# Fitting an antibody to a helical site on a DUF4219 protein

How do you cover greasy side chains without stranding the polar groups beside them? This site on a DUF4219 domain-containing protein from Austropuccinia psidii mixes the two across helices and loops. Burying nonpolar surface is generally favorable, but polar groups that lose water need new partners.

The target sequence, possibly one domain of the protein: MLEKSTETKELNIPTLDGSNYSQWHIRMKIHLQSKDLLDVCEKPLSEDANTTAASKWKKASHEAINIIISRISDRVFLEVVNPTTTEKADLLWSKIKNQYASV

The starting antibody Fv: VH: QVQLVQSGAEVKKPGASVKLSCKASGFPRKNYFISWVRQAPGQGLEWMGEIFLLFKATNYAQKFQGRVTITADTSTSTAYMELSSLRSEDTAVYYCARAPFMIFGGPGFLRSNGFDSWGQGTLVTVSS VL: DIQMTQSPSSLSASVGDKVTITCHASQGIDDALAWYQQKPGKAPKPLIYAADTLESGVPSRFSGGGSGADYTLTISSLQPEDFATYYCQQYYSTPWTFGQGTKVEIK

Folding the sequences together gives this model.
Amino acid sequence: MLEKSTETKELNIPTLDGSNYSQWHIRMKIHLQSKDLLDVCEKPLSEDANTTAASKWKKASHEAINIIISRISDRVFLEVVNPTTTEKADLLWSKIKNQYASV
Amino acid sequence: QVQLVQSGAEVKKPGASVKLSCKASGFPRKNYFISWVRQAPGQGLEWMGEIFLLFKATNYAQKFQGRVTITADTSTSTAYMELSSLRSEDTAVYYCARAPFMIFGGPGFLRSNGFDSWGQGTLVTVSS
Amino acid sequence: DIQMTQSPSSLSASVGDKVTITCHASQGIDDALAWYQQKPGKAPKPLIYAADTLESGVPSRFSGGGSGADYTLTISSLQPEDFATYYCQQYYSTPWTFGQGTKVEIK
Repeated sequence: MLEKSTETKELNIPTLDGSNYSQWHIRMKIHLQSKDLLDVCEKPLSEDANTTAASKWKKASHEAINIIISRISDRVFLEVVNPTTTEKADLLWSKIKNQYASV
Repeated sequence: QVQLVQSGAEVKKPGASVKLSCKASGFPRKNYFISWVRQAPGQGLEWMGEIFLLFKATNYAQKFQGRVTITADTSTSTAYMELSSLRSEDTAVYYCARAPFMIFGGPGFLRSNGFDSWGQGTLVTVSS
Repeated sequence: DIQMTQSPSSLSASVGDKVTITCHASQGIDDALAWYQQKPGKAPKPLIYAADTLESGVPSRFSGGGSGADYTLTISSLQPEDFATYYCQQYYSTPWTFGQGTKVEIK
């Protein structure tokens, strides 16, 4: 079916288009928290993480990235999605904040 | 309604080229892949290549490198596949198929996923 | 390239039978596996992605399983509309490759 955007759309998370960061951010944050995925967006992997913790972080990071990308416009996608931000959720989250948090 | 609609059947002679189209409709965004997959009579499915619709980035199966060209018009959500130097073994039904952008597996950028929509197929017959 | 091998190549079954089709990848693919159903003259129909997740509208008698390099498609109680050819496909790394297909025929 669609790239799972139906699930996040049903939770009324708007598509980020550069004019609605505050609305998008609040709802996306709540959704990510409900899935225990907010920490990987807000904190980098600990430098002391063992292989098990690193694997768990990477899996959670990818899941968070897929959820975030499901609710961004094509224009935002072009601005924030690159090889680095598709590997680490905290980098994608911070790049979106840096690009769109100012009104 | 989401759908992929392909151009009509073609009959070609050996040595010619064919260009097929695939128009996607009903998808709200354009950050996805269109792949071309062919099926010779009585045979299985063979992936030929893909294009990421938003960026027009392409990736081809090595078997078809140099003979296949995949292009797109992002504004109309239409992908094209051109196969050159046709031979009789290129006789097949050619499908387009959509895969959403998903982060899965190893590191990288512009990943494919499983196909969640298929076109109706276009028969290309190559005969002398 | 990741080779996908399905077993069996064909089978005959009756309505109500349980059918299991296997798919072996030449390396681990981390659940990046899809299943498709194809009827003669028709495009493949998506059934399952991520090894075990049913596509929308697919009847619950279909299920997927397995991990690593070995995966299964199970039809718990075969219906008349399920007589078709089934393909697995990996999307772990390019080129995306398909199994050779398993034809399920009426006994």

All structures here, and the interface effects judged from them, are computed rather than measured. Binder residues are marked VH or VL and numbered sequentially along each chain. Each variant is built on and compared with the current lead, initially the starting design.

## The CDR-H2 tip and other loop positions

Q: What does VH L54F + VH G108F do?

A: It is expected to reduce affinity sharply. In the current lead, VH L54 nestles against target D74, F77 and L78, while VH G108 grazes target E87. The variant has no reliable placement. Either phenylalanine could crowd the interface or distort its loop.

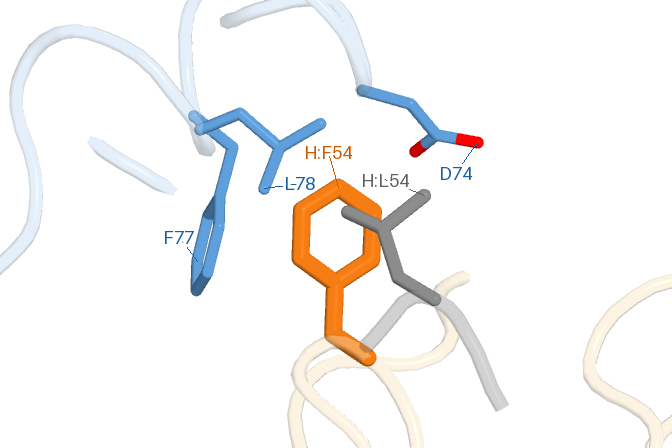
VH L54F near target D74, F77 and L78, with the old side chain gray, the new one orange and target residues blue. The close-ups each come from a single predicted structure, whose polar contacts are dashed; the text follows the consensus of the predictions, so the two can differ.

Q: And VH L54Y alone?

A: This is predicted to destabilize the complex greatly, leaving the binding mode uncertain. Here the responsible swap is clear. Leucine's compact, branched shape probably suits target F77 and L78 better than a long, flat ring with a hydroxyl.

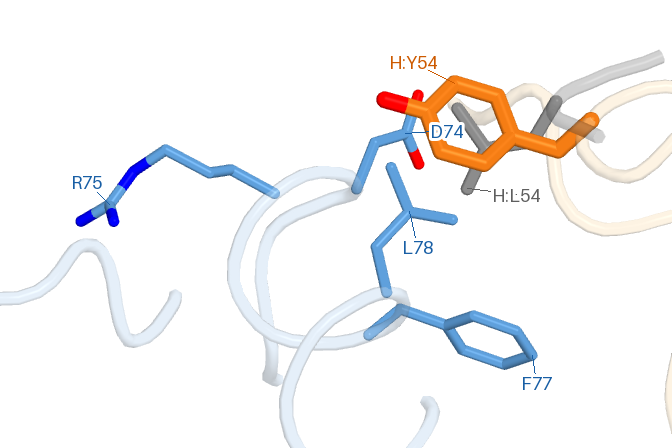
VH L54Y beside target D74, R75, F77 and L78.

Q: How does VH L54R + VL E55L fare?

A: The pair is expected to hurt badly. Arginine could in principle pair with target D74, but it also puts charge against a nonpolar patch, and no dependable pose emerges. VL E55, in CDR-L2, has no lasting target contact, though its swap may contribute.

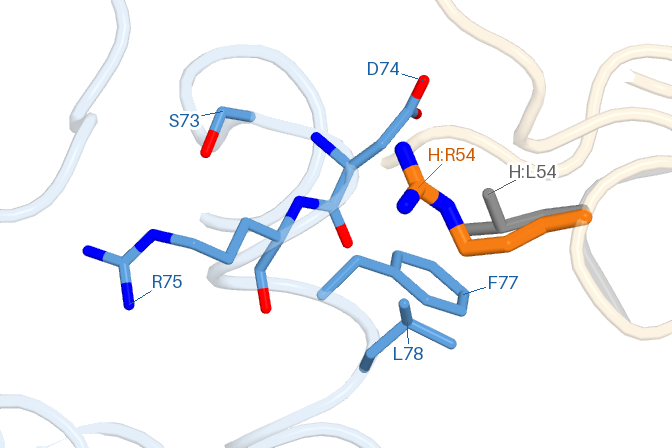
VH L54R, overlaid on the earlier pose, near target D74, F77 and L78.

Q: What about VH K30Y + VH L54N?

A: A large loss of affinity is expected, and the pose is unresolved. VH K30, in CDR-H1, hydrogen-bonds to target D74 through its backbone, which tyrosine could also do. Asparagine is near leucine's size but polar, making it the likelier, though unproven, cause.

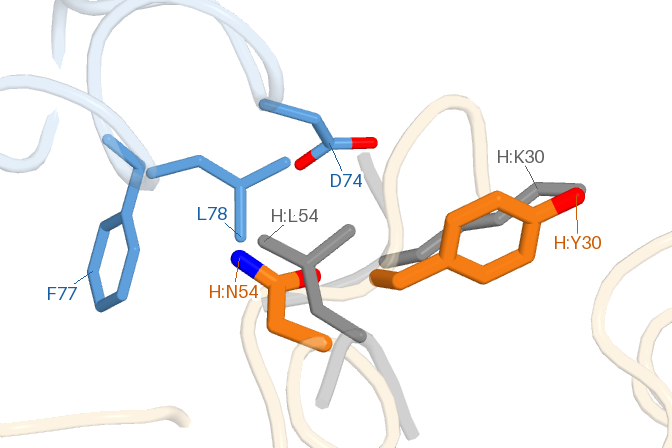
VH K30Y + VH L54N, overlaid on the earlier pose, with target D74, F77 and L78.

## CDR-H3 and its surroundings

Q: What follows from VH F101Y + VH D116S?

A: The swaps are predicted to destabilize the complex, and its arrangement becomes doubtful. VH F101 lies against target I69 and F77, where an added hydroxyl might lack a partner. VH D116 only brushes target M1 and L2. The two effects cannot be separated.

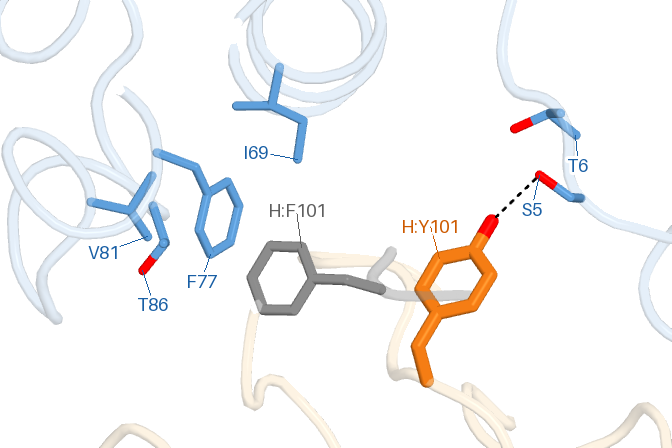
VH F101Y among target residues including I69, F77 and V81.

Q: Where does VH R98M + VH I103A take us?

A: It is expected to reduce affinity severely, with no trustworthy pose. VH I103 rests against target H62, N66 and T86, and its backbone hydrogen-bonds to that asparagine. Alanine keeps the backbone but gives up most of the side chain. VH R98 scarcely reaches target L2, yet may support the loop's base.

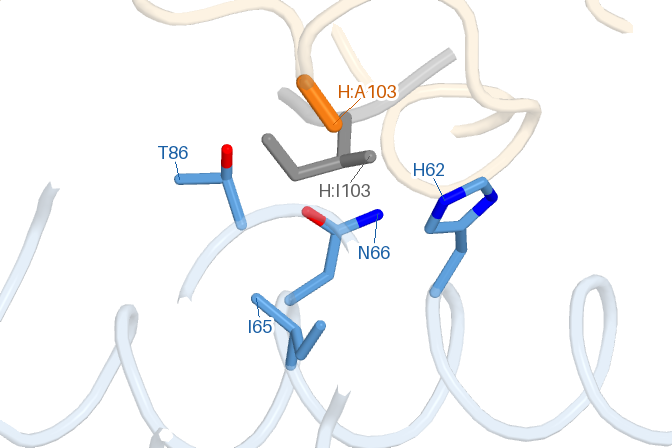
VH I103A with target H62, I65, N66 and T86.

Q: What happens with VH L54H + VH D116Y?

A: Marked destabilization is predicted, and the antibody finds no settled position. Histidine brings a polar ring to the patch that VH L54 covers, while tyrosine replaces a small acid at the base of CDR-H3. Either could be responsible.

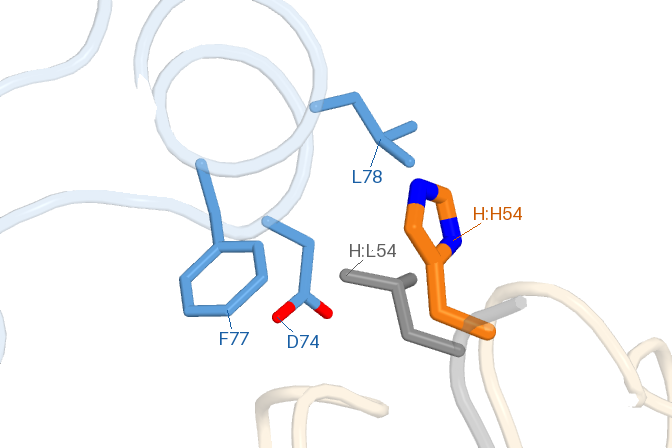
VH L54H, overlaid on the earlier pose, beside target D74, F77 and L78.

Q: And VH D116I by itself?

A: This swap is expected to hurt greatly, leaving the pose in doubt. Faint contact with target M1 and L2 does not explain that. Aspartate here often pairs with an arginine such as VH R98, so it may help shape CDR-H3. That would fit the serine and tyrosine variants too.

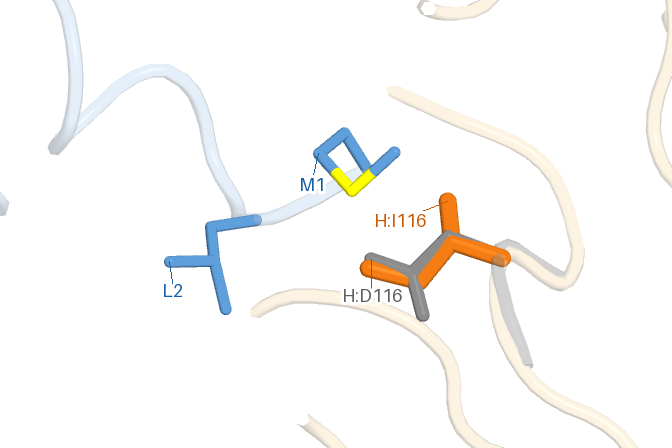
VH D116I, overlaid on the earlier pose, near target M1 and L2.

Q: What does VH F109Y + VL Y49I do?

A: The pair is expected to enhance affinity, and this variant becomes the current lead. VH Y109 keeps contact with target N82, P83 and T86 but leaves V81. In the framework, VL I49 gives up the tyrosine's contact with target K4. A hydroxyl may suit the partly polar surroundings of VH Y109, but these contacts neither explain the gain nor assign it to one swap.

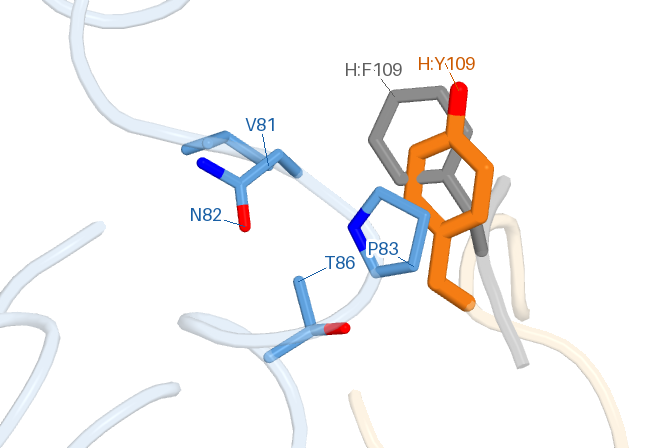
VH F109Y with target V81, N82, P83 and T86.

## The face around target F77

Q: How does VH F52V + VH L54F fare?

A: It is predicted to destabilize the complex heavily, and no convincing pose remains. Both original residues touch target F77. Valine removes an aromatic partner, and moving the bulk to VH position 54 apparently fails to compensate.

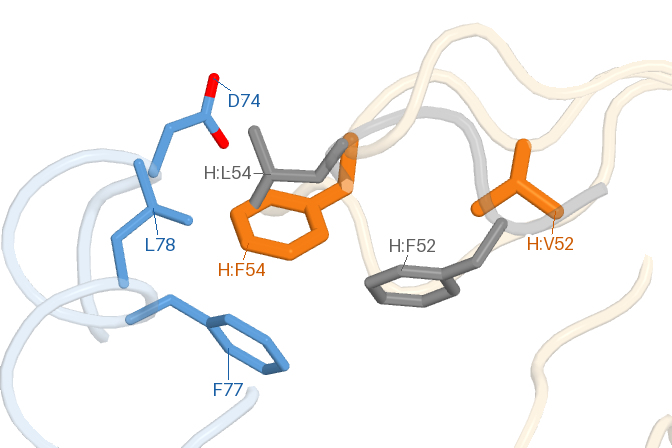
VH F52V + VH L54F near target D74, F77 and L78.

Q: What about VH N31I, in CDR-H1?

A: It is expected to help, and it joins the current lead. Both side chains touch target F77, but isoleucine offers a nonpolar surface that probably suits the ring better.

The pose also shifts. VH R29 trades its hydrogen bond to the target S70 backbone for bonds to the backbones of target I69 and I72. It now leans on target S70 instead of S73 and escapes the like charge of target R71, which may add to the benefit.

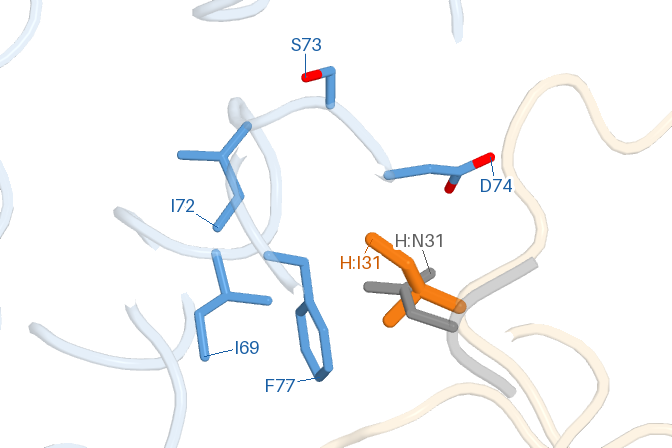
VH N31I with target I69, I72, S73, D74 and F77.

Q: What comes of VH R29F + VH L54F?

A: Affinity is expected to fall steeply, and the placement is unreliable. Phenylalanine's side chain cannot reproduce the hydrogen bonds of VH R29. However, VH L54F appears in other poorly faring variants, so the arginine's share is unclear.

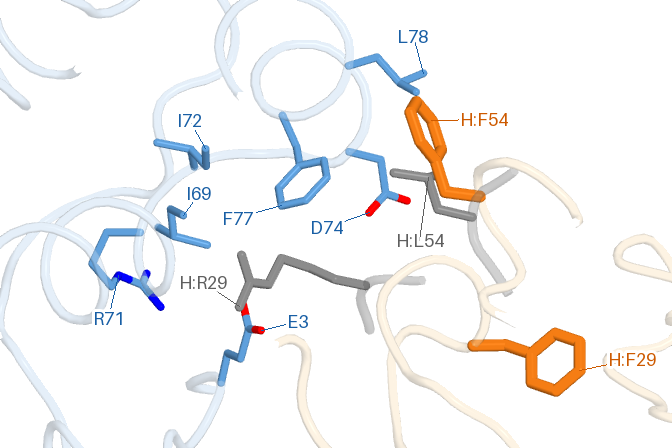
VH R29F + VH L54F, overlaid on the earlier pose, near target residues including I69, I72, F77 and L78.

Q: And VH F55Y + VH F104H?

A: These swaps are predicted to stabilize the complex, and both enter the current lead. VH F55 by now touches only target L78, whereas tyrosine also reaches F77. In CDR-H3, VH F104 has no persistent contact, while histidine skims target H62. VH R111 also gains a hydrogen bond to the target T86 backbone. Either loop could supply the improvement.

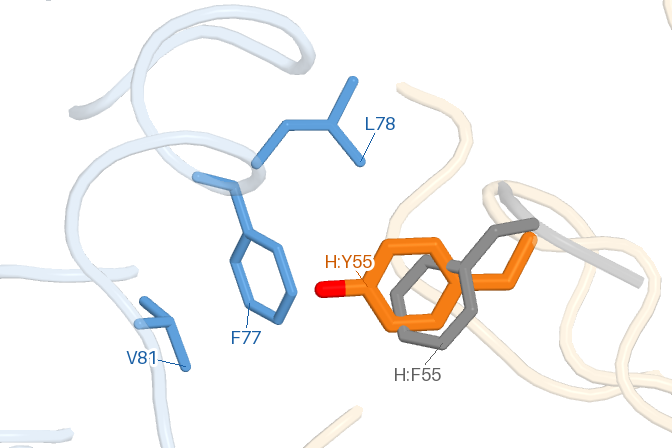
VH F55Y beside target F77, L78 and V81.

Q: What does VH Y55L do?

A: Affinity is expected to stay about the same, so the current lead keeps tyrosine. Leucine holds target L78 and loses F77, while VH Y109 regains target V81. A ring seems optional at VH position 55, provided something covers target L78.

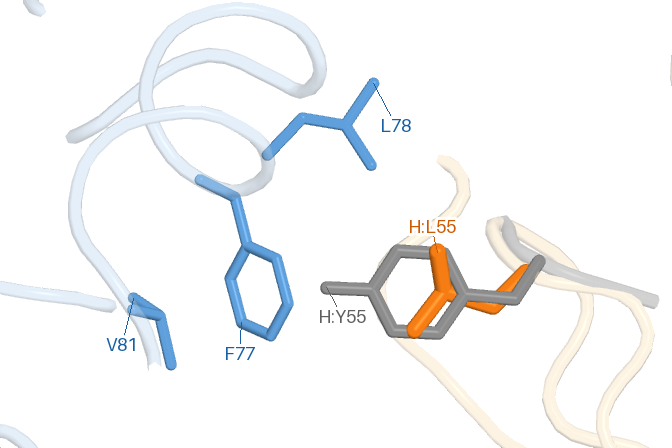
VH Y55L beside target F77, L78 and V81.

## CDR-H1 and CDR-H3 at the flanks

Q: How does VH R29I + VH M102T fare?

A: It is expected to hurt substantially. VH I29 makes no steady contact, forfeiting the bonds to the target I69 and I72 backbones. VH T102 hydrogen-bonds to target N66, which methionine simply rested against.

The pose moves, bringing VH P28 against target D74 and L78, and VH I31 against target D74. Meanwhile VH K30 and VH L54 lose target D74, and VH F52 loses target F77. A missing arginine anchor could explain this, though neither swap is isolated.

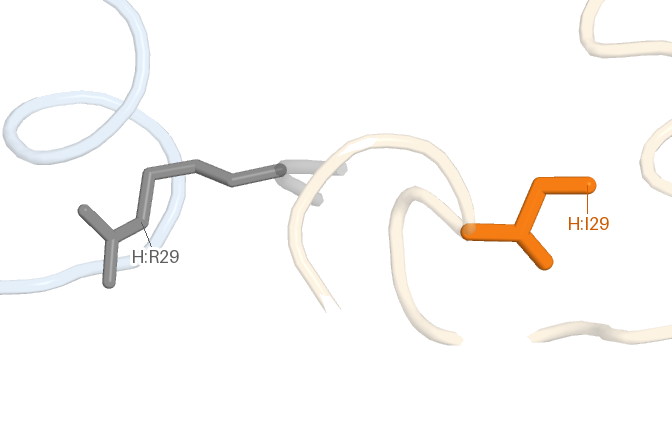
VH R29I, with the old binder overlaid on the new pose and no target residue close enough to draw.

Q: What about VH H104L?

A: Leucine is predicted to destabilize the complex. It brushes target H62 just as histidine does, but the bond from VH R111 to target T86 disappears. That bond is also absent with phenylalanine, so histidine may act indirectly, by positioning CDR-H3.

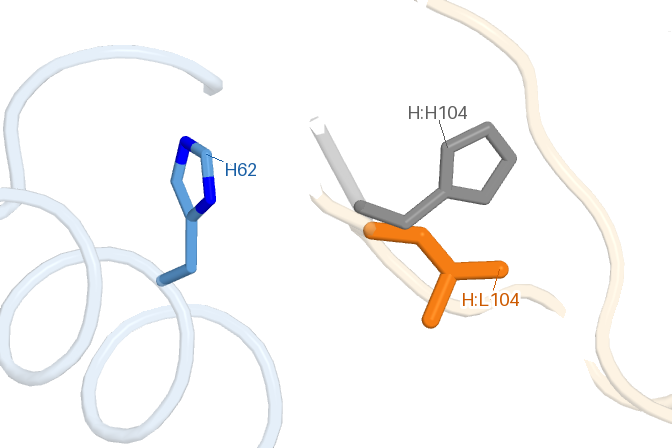
VH H104L near target H62.

Q: And VH M102S + VH Y109M?

A: Little change in affinity is expected, and the current lead stands. VH S102 hydrogen-bonds to target N66. VH M109 keeps target N82 and P83 while exchanging T86 for V81, and VL D30 gains a salt bridge with target K59. Both positions may be tolerant, or their effects may cancel.

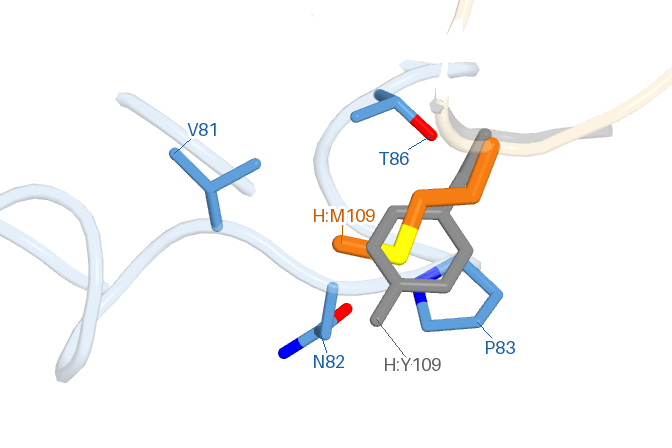
VH Y109M with target V81, N82, P83 and T86.

## The whole interface

The best design carries VH N31I + VH F55Y + VH F104H + VH F109Y + VL Y49I. It is predicted to form a far more stable complex than the starting design, with a confidently modelled interface.

Its sequence: VH: QVQLVQSGAEVKKPGASVKLSCKASGFPRKIYFISWVRQAPGQGLEWMGEIFLLYKATNYAQKFQGRVTITADTSTSTAYMELSSLRSEDTAVYYCARAPFMIHGGPGYLRSNGFDSWGQGTLVTVSS VL: DIQMTQSPSSLSASVGDKVTITCHASQGIDDALAWYQQKPGKAPKPLIIAADTLESGVPSRFSGGGSGADYTLTISSLQPEDFATYYCQQYYSTPWTFGQGTKVEIK

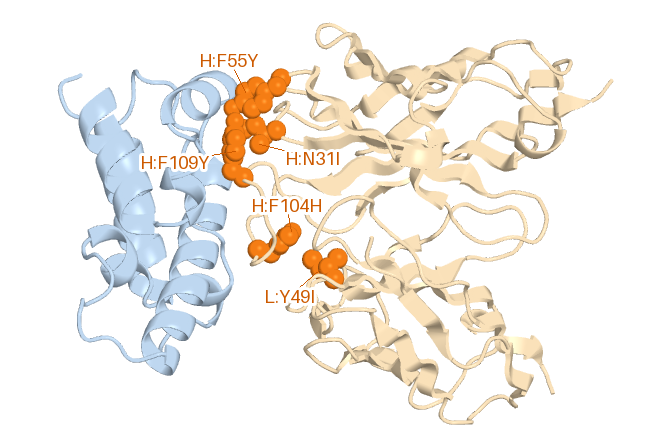
The final complex, with the target pale blue, the binder pale orange and side chains changed from the start as orange spheres.

The predictions favor a nonpolar cluster around target I69, F77 and L78, built from VH I31, F52, L54 and F101. VH position 55 accepts tyrosine or leucine, but every variant replacing VH L54 with an aromatic, polar or charged residue fares poorly.

Around this cluster, they favor polar anchors: VH R29 to the target I69 and I72 backbones, the VH K30 backbone to target D74, and VH R111 to target T86 and, through a salt bridge, E87. In CDR-H3, they favor bulky, nonpolar VH I103 by target H62 and N66, and histidine over leucine at VH position 104. VH positions 102 and 109 appear more forgiving.

The predictions argue against making VH R29 hydrophobic or trimming VH F52 or I103, although that evidence comes from paired swaps. They also favor keeping VH D116, a residue that seems to matter despite hardly meeting the target.